The starting design is a 126-residue nanobody (VHH) against a bacterial HicB-like antitoxin domain-containing protein, from a toxin-antitoxin system. All structures and binding outcomes here come from computational prediction, and none has been measured.

Target sequence: MRQVIIYPGEDGYWIAQCPSLPPCISQGKTKKEAIANIKEAIELYLEVLQEEDREIPEDQIETVTVNI

Starting nanobody: EVQLVESGGGVVQPGGSLRLSCAASGFTLRLGRSYWYRQAAGIERELIASISYKGRTDYVDSVKGRFTISRDNSENTMYLQMNSLRAEDTGLYYCAKKQTDLDPDEPRILVGSAVWGQGTLVTVSS

Backbone model:
């Protein structure tokens, strides 16, 4: 439903971010933990937007591979 | 310092009731989903109930209609009302919450590691 990116951070942690919902960030000691945590961050942010009667952005993210 | 402290466990007869409390300190319990788990001897910890930021509740089938999760935001505390208790409900009951970090100067929601309580024992003796 929403695209997320996941990458290793410093100190062995994994970071997940949701580009269509920029405030949503998570971390975890494993990829699975970071994924579970970004789901909770997305849920929380969407609920806050609903409570504030704010527009929910659509996920229009596409990934491409470019040669360097 | 962040903590979750469970209380309210005890010994009860089958068909009886107990109300568990989970008091949070050092963070706001409402910000994110909060969970109740239980662990019977020799079994892995089982998620049994959760409550969201807006108060939506979810339960596993084995406790639906018997258990009710609720939250008092003014006391930073959540509860688990357990009715019609059975012997298989015996176990150590934990509350859990993942840490959230809301930046007041910048819209950011960081969700990180779980905070767990130490557990409260519920014994349903026949």

Residues are numbered sequentially along each chain, not by an antibody scheme. The nanobody sits against an acidic helix and a neighbouring strand of the target. Along the helix, binder Y35 and K98 meet target E40, binder R33 pairs with target E43, binder S52, K54 and R56 gather around target E47, and binder R30 pairs with target E51. Binder Y53 lies across the same helix. In CDR3, I109 and V111 make backbone hydrogen bonds with target P23, I25 and Q27, along the strand, while their side chains rest on the helix.

Each variant carries one or more binder mutations and is compared with the baseline, the best design up to that point.

## Variant 1: K98M

K98M replaces a CDR3 lysine that packs against target N37 and E40, hydrogen bonding to the first and forming a salt bridge with the second. Set against the baseline, the variant is at a large disadvantage in predicted binding and is dropped. It has no reliable modelled pose. Methionine has similar length but no charged amine, which suggests that packing alone is not enough here.

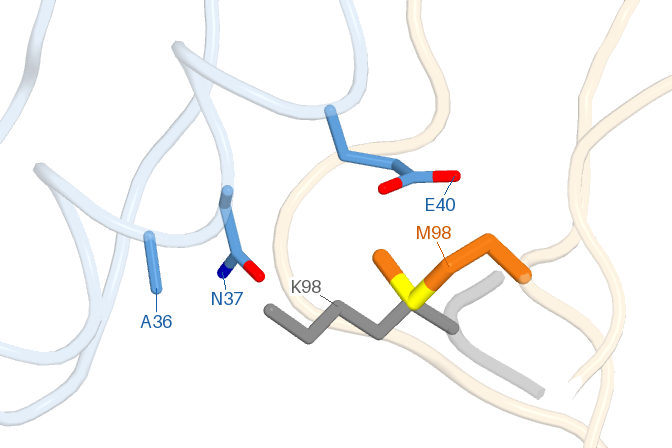
K98M, with the old side chain in gray, the new one in orange, and target A36, N37 and E40 in blue. Here and below, any dashes link polar atoms that lie close in one sampled model; a bond that most other predictions lack is treated as absent in the text.

## Variant 2: Y53S

Y53S removes a CDR2 tyrosine that lies on target L44, E47, V48 and E51 and hydrogen bonds to E51. Once it is made, the binder is expected to grip far more loosely, so the baseline stands. The variant cannot be placed with confidence. Serine is probably too small to cover the stretch of helix beneath the ring.

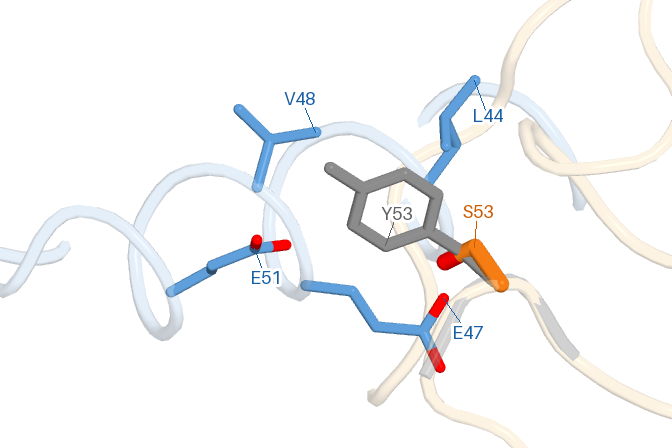
Y53S laid onto the baseline pose, beside target L44, E47, V48 and E51.

## Variant 3: K98N

K98N puts a neutral amide in place of the lysine that bonds to target N37 and E40. The prediction flags it as probably much looser than the baseline, and K98 stays. No dependable pose emerges. Asparagine can hydrogen bond, but it likely lacks both the reach and the charge to stand in for lysine.

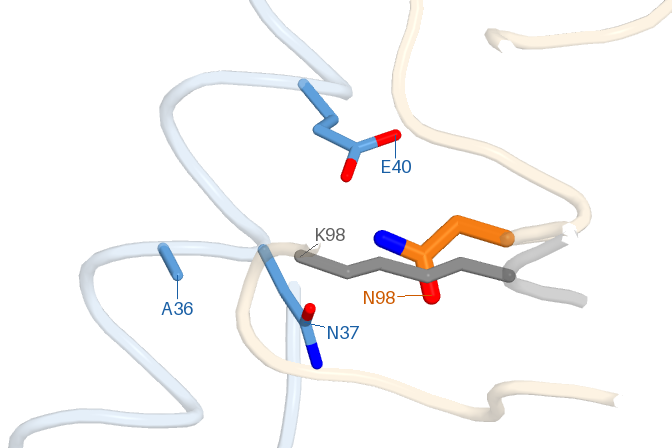
K98N laid onto the baseline pose, near target A36, N37 and E40.

## Variant 4: K98S

K98S trades the same lysine, the partner of target N37 and E40, for a small hydroxyl side chain. For this variant, predicted binding deteriorates sharply, and the baseline is unchanged. Its contacts are uncertain. Methionine, asparagine and serine differ in size and polarity but are all neutral, so the lost positive charge is the simplest shared explanation.

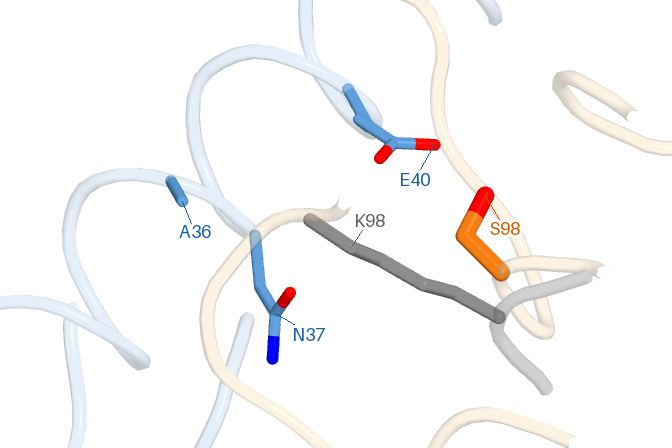
K98S superimposed on the baseline pose, with target A36, N37 and E40.

## Variant 5: L31D/P104L

L31D/P104L changes a CDR1 leucine that only grazes target L44 and a CDR3 proline with no lasting target contact. Against the baseline, the advantage in predicted binding goes to the variant, and both mutations are carried forward.

Binder D31 still just brushes target L44, while binder L104 now packs against target V48. The added hydrophobic contact is a plausible cause, and removing proline may also let the loop settle differently. Neither mutation is tested alone, so the credit cannot be divided.

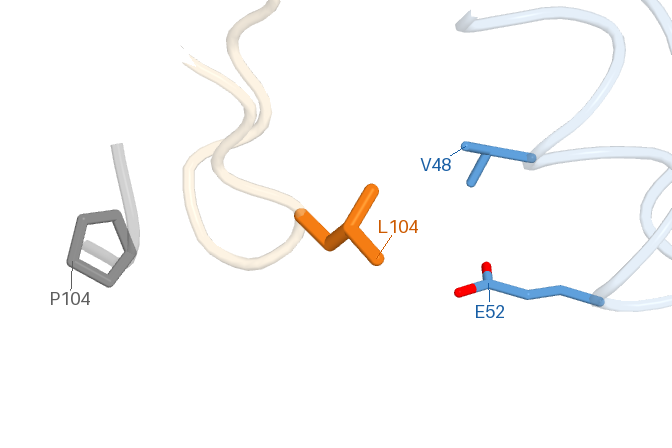
P104L near target V48 and E52, with the old binder laid onto the new pose.

## Variant 6: Y53W

Y53W enlarges the ring that covers target L44, E47, V48 and E51. In this baseline the tyrosine hydrogen bonds to target E51 and also has a backbone hydrogen bond with target E47. With tryptophan there, the binder is predicted to hold on far more weakly, and the mutation is dropped. No trustworthy pose is available, but the bulkier indole may fit poorly, and it lacks tyrosine's hydroxyl.

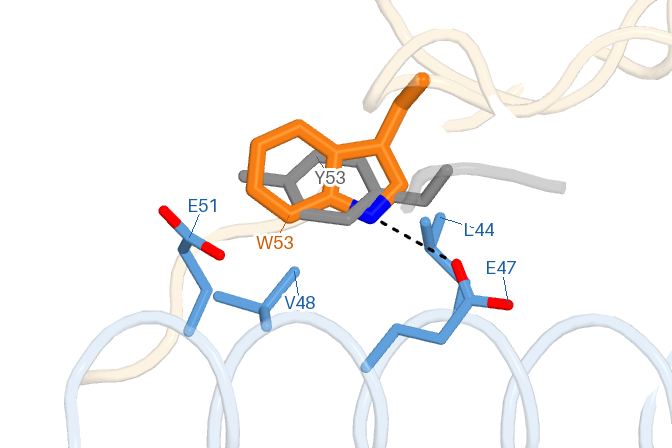
Y53W beside target L44, E47, V48 and E51.

## Variant 7: S52T/Y53S

S52T/Y53S adds a methyl to the serine that hydrogen bonds to target E47 and removes the ring spanning target L44 to E51. The pair is flagged as much looser than the baseline in prediction and is not kept. Its placement is unresolved. Y53S alone was very costly in the starting design and could account for this result, leaving the effect of S52T unknown.

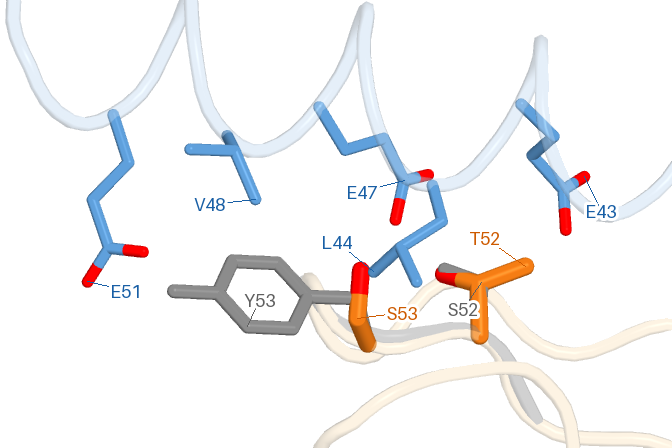
S52T/Y53S laid onto the baseline pose, with target E43, L44, E47, V48 and E51.

## Variant 8: V111I

V111I lengthens a CDR3 valine that packs against target N37, E40 and A41 and pairs its backbone with target I25 and Q27. Predicted binding persists about unchanged, and the baseline keeps valine.

Binder I111 touches the same helix residues, so there seems to be room for an extra carbon on a β-branched side chain. Its backbone hydrogen bonds no longer appear, however, and the contacts do not explain why that carries no evident cost.

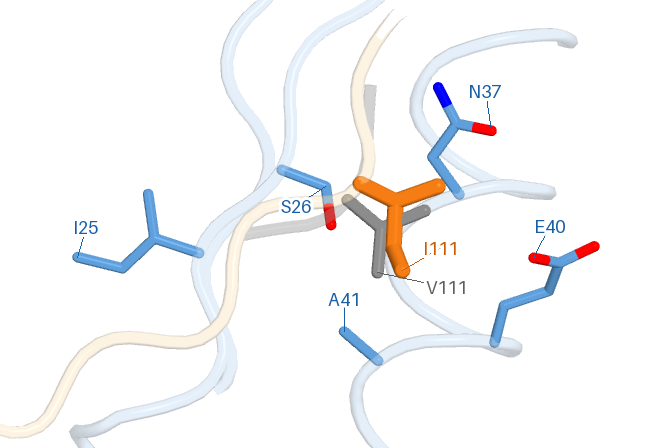
V111I among target I25, S26, N37, E40 and A41.

## Variant 9: D31I/R33N

D31I/R33N alters CDR1 at the aspartate that skims target L44 and the arginine that forms a salt bridge with target E43. In computed binding, the baseline has a large advantage and stays. The variant settles into no convincing pose. Losing the charge opposite target E43 is a likely cause, though placing a hydrophobic residue at binder position 31 may also contribute.

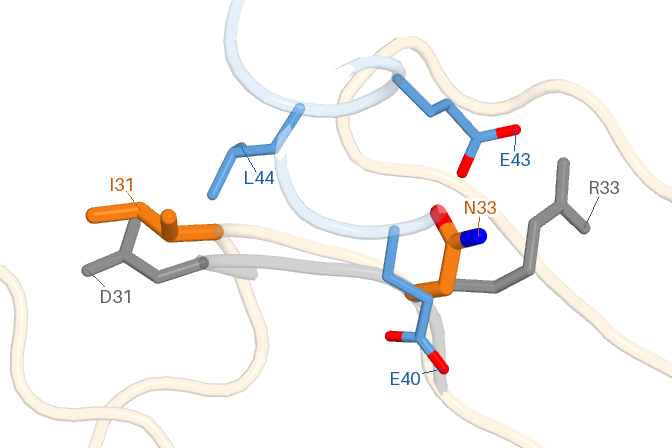
D31I/R33N laid onto the baseline pose, near target E40, E43 and L44.

## Variant 10: Y53H

Y53H puts a smaller, more polar ring where tyrosine covers target L44, E47, V48 and E51. Once it is made, the expected grip is far looser than the baseline's, and Y53 is retained. The new contacts cannot be read reliably. Together with the tryptophan result, this suggests that an aromatic ring is not sufficient, and that tyrosine's particular shape and hydroxyl matter.

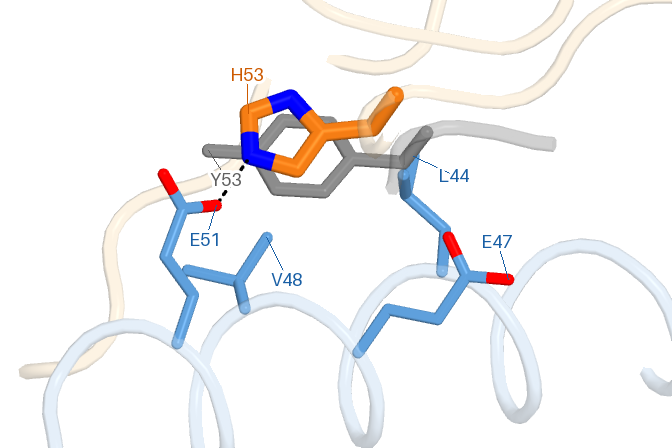
Y53H beside target L44, E47, V48 and E51.

## Variant 11: P107E

P107E replaces a CDR3 proline that rests on target P23. The prediction flags it as probably tighter than the baseline, and it joins L31D/P104L in the new baseline.

Binder E107 keeps the contact with target P23 and adds a hydrogen bond to target Y45 and a salt bridge with target R54. As the only mutation, it accounts for the gain, most likely through these polar contacts. Although the site is mostly acidic, this edge offers a positive charge and a hydroxyl, both good partners for a carboxylate.

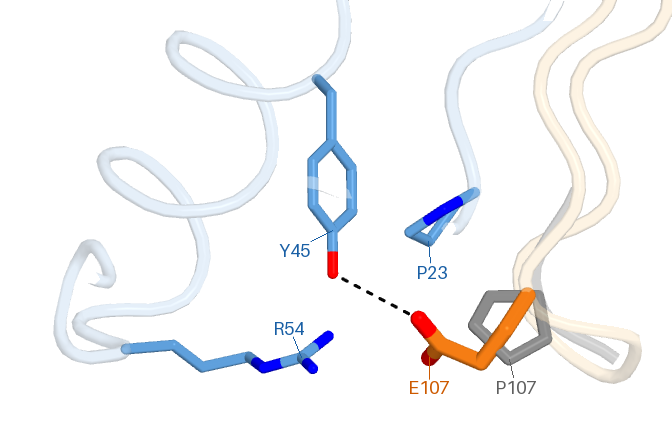
P107E with target P23, Y45 and R54.

## Variant 12: L110F/V111W

L110F/V111W places aromatics side by side in CDR3. The leucine lies on target I25 and S26, and the valine bonds to the target strand while touching target N37, E40 and A41. Modelled binding deteriorates severely, and neither mutation is kept. There is no dependable pose to inspect. Tryptophan is probably too large for the space between strand and helix, but the phenylalanine's share is unknown.

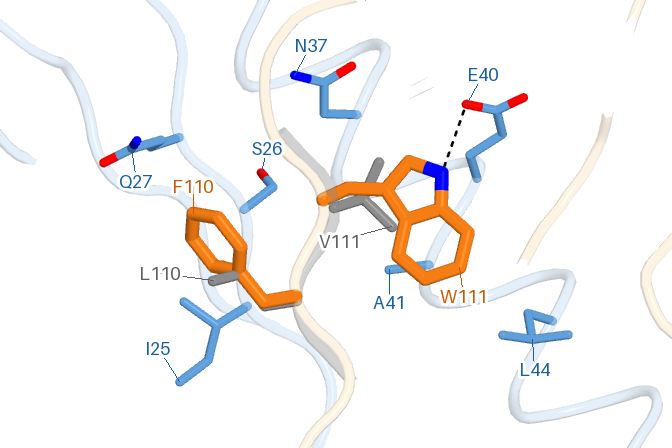
L110F/V111W among target I25, S26, Q27, N37, E40, A41 and L44.

## Variant 13: V111L

V111L lengthens the side chain facing target N37, E40 and A41 and moves its branch point away from the backbone, which pairs with target I25 and Q27. Compared on predicted binding, the baseline wins by a wide margin and remains.

Binder L111 touches target E40 and A41 but loses target N37 and the strand pairing. Binder I109 also loses its backbone bonds to target P23 and I25 and its packing on target A41, while binder L104 gains contact with target E52 and R54. Since isoleucine is the same size and is tolerated, shape is the likely issue: β-branched residues favor an extended backbone, and leucine may push this segment off the strand.

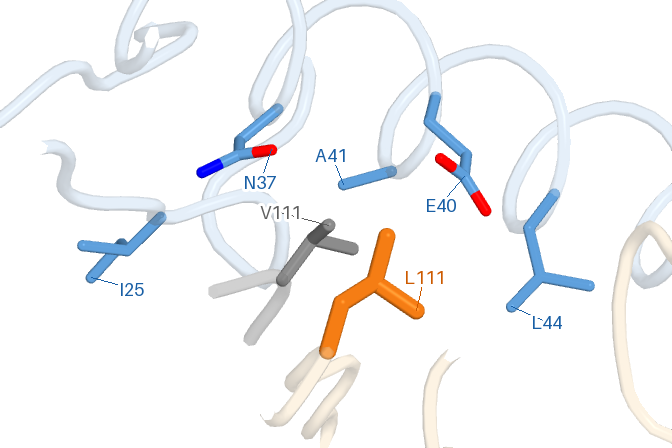
V111L among target I25, N37, E40, A41 and L44.

## Variant 14: Y53R

Y53R puts a positive charge where tyrosine contacts target L44, V48 and the acidic E47 and E51. With this change, the binder is predicted to grip more loosely, so the baseline holds.

Binder R53 packs against target L44 and forms salt bridges with target E47 and E51, but no longer covers target V48. Binder R30 loses its bridge to target E51, and binder S52 and K54 lose their hydrogen bonds to target E47. Arginine seems to compete for glutamates that its neighbours already serve, although its charge may explain why it costs less than the other replacements here.

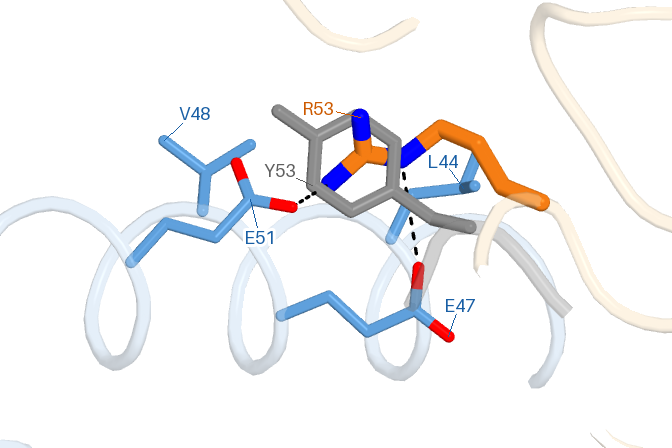
Y53R beside target L44, E47, V48 and E51.

## Variant 15: Y35R/E107V

Y35R/E107V replaces the tyrosine that hydrogen bonds to target E40 and the glutamate that engages target P23, Y45 and R54. It is flagged as probably looser than the baseline in prediction and is set aside.

Binder R35 forms a salt bridge with target E40, while binder V107 keeps only target P23. Elsewhere, binder I109 loses target L44, binder L110 loses target S26, and binder V111 loses its backbone bond to target I25. The new bridge apparently cannot offset a less well seated CDR3, for which either mutation could be responsible.

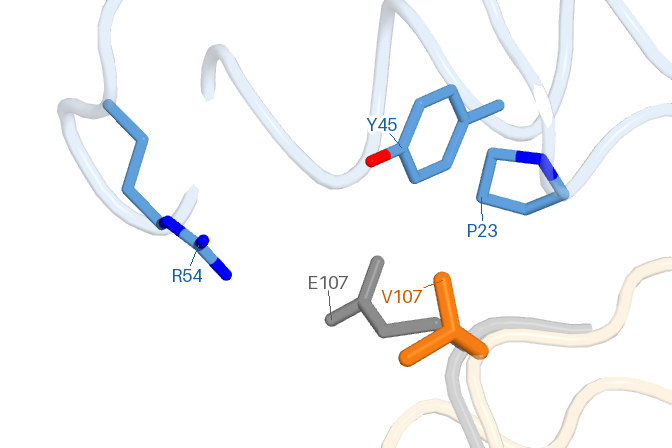
E107V with target P23, Y45 and R54.

## Variant 16: Y53L

Y53L substitutes an aliphatic side chain for the tyrosine lying across target L44, E47, V48 and E51. For this variant, computed binding falls off steeply, and tyrosine stays.

Binder L53 reaches only target L44. Binder K54 gains contact with target E51, but binder R30 loses its salt bridge there, and binder L102 leaves target L44. Hydrophobicity alone apparently cannot replace the ring's broad coverage and hydrogen bonding.

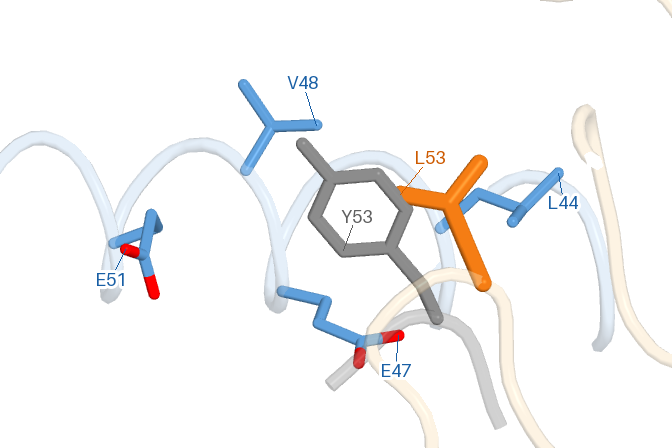
Y53L beside target L44, E47, V48 and E51.

## Variant 17: R56N/L104F

R56N/L104F changes the CDR2 arginine paired with target E47 and the CDR3 leucine resting on target V48. Between variant and baseline, the predicted binding advantage lies with the baseline, which is kept.

Binder N56 hydrogen bonds to target E47, and binder F104 still sits on target V48. Trading a salt bridge for a neutral hydrogen bond is a plausible cost, and the larger ring finds no new partner, but the two effects are not separated.

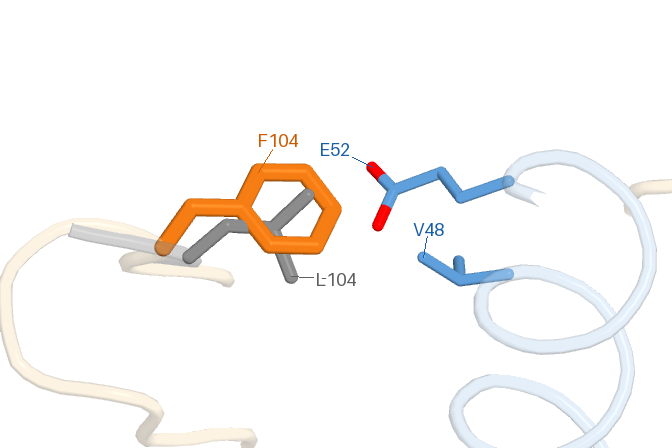
L104F near target V48 and E52.

## Variant 18: K98R/V111F

K98R/V111F enlarges two binder residues that both touch target N37 and E40, with the valine also meeting target A41 and the strand. Once both are made, the expected grip is far weaker, and the pair is dropped. The complex cannot be modelled with confidence. Phenylalanine may well crowd a position that already disfavors leucine, so this variant does not show whether arginine could serve at position 98.

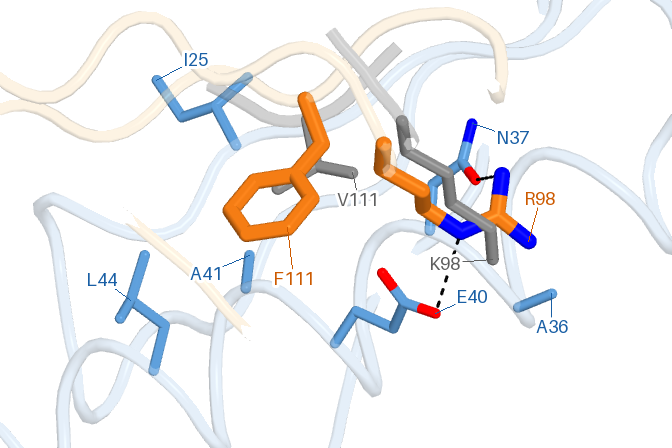
K98R/V111F among target I25, A36, N37, E40, A41 and L44.

## Variant 19: L110T/V111H

L110T/V111H puts polar side chains in place of the leucine on target I25 and S26 and the valine against target N37, E40 and A41. The prediction flags it as much looser, leaving the baseline in place. No reliable pose is found. Histidine may be too bulky and polar for the valine's niche, and threonine may cover the strand less well than leucine; either or both could matter.

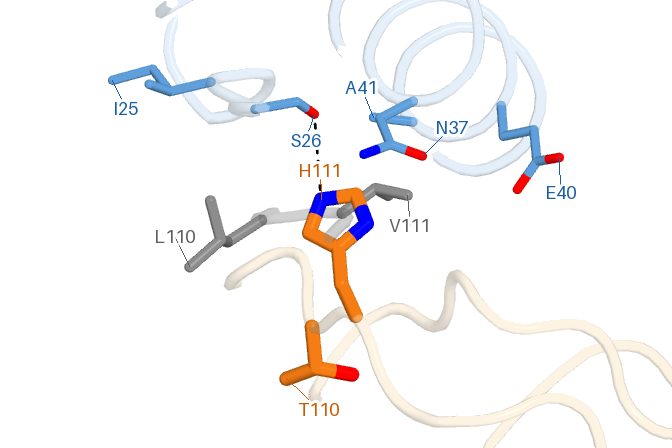
L110T/V111H among target I25, S26, N37, E40 and A41.

## The best design and what the target favors

The best design is the starting nanobody with L31D/P104L/P107E. Its predicted binding is far better than that of the start, and its interface is modelled with moderate confidence.

Final nanobody: EVQLVESGGGVVQPGGSLRLSCAASGFTLRDGRSYWYRQAAGIERELIASISYKGRTDYVDSVKGRFTISRDNSENTMYLQMNSLRAEDTGLYYCAKKQTDLDLDEERILVGSAVWGQGTLVTVSS

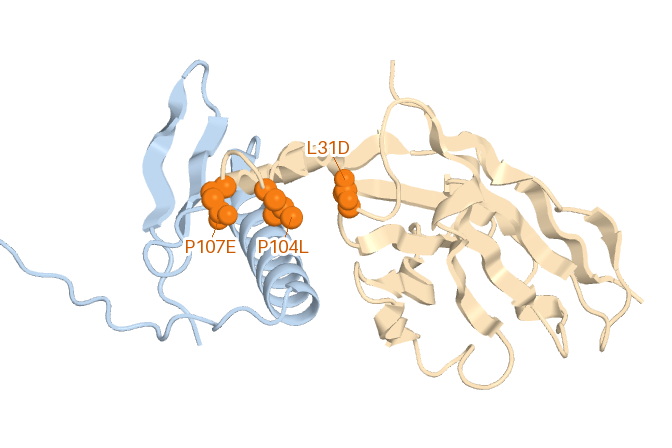
The final complex, with the target in pale blue, the binder in pale orange and the L31D/P104L/P107E side chains as orange spheres.

The predictions favor a binder that meets the acidic helix with positive charges and hydrogen bond donors. The clearest case is binder K98 against target N37 and E40. Binder R33 opposite target E43, R56 opposite target E47 and Y35 opposite target E40 also look worth keeping, though each is changed only alongside another mutation. Binder position 53 favors tyrosine, whose ring covers target L44 and V48 while it hydrogen bonds to target E51.

Along the target strand, the predictions favor an extended CDR3 with hydrophobic I109 and L110 and a compact β-branched residue, valine or isoleucine, at position 111. Glutamate at binder position 107 suits target Y45 and R54, and binder L104, resting on target V48, is favored in combination with binder D31.

The changes to avoid, by these predictions, are neutral residues at binder position 98, replacements for Y53, leucine or bulky rings at position 111, and new charges that displace the contacts their neighbours already make.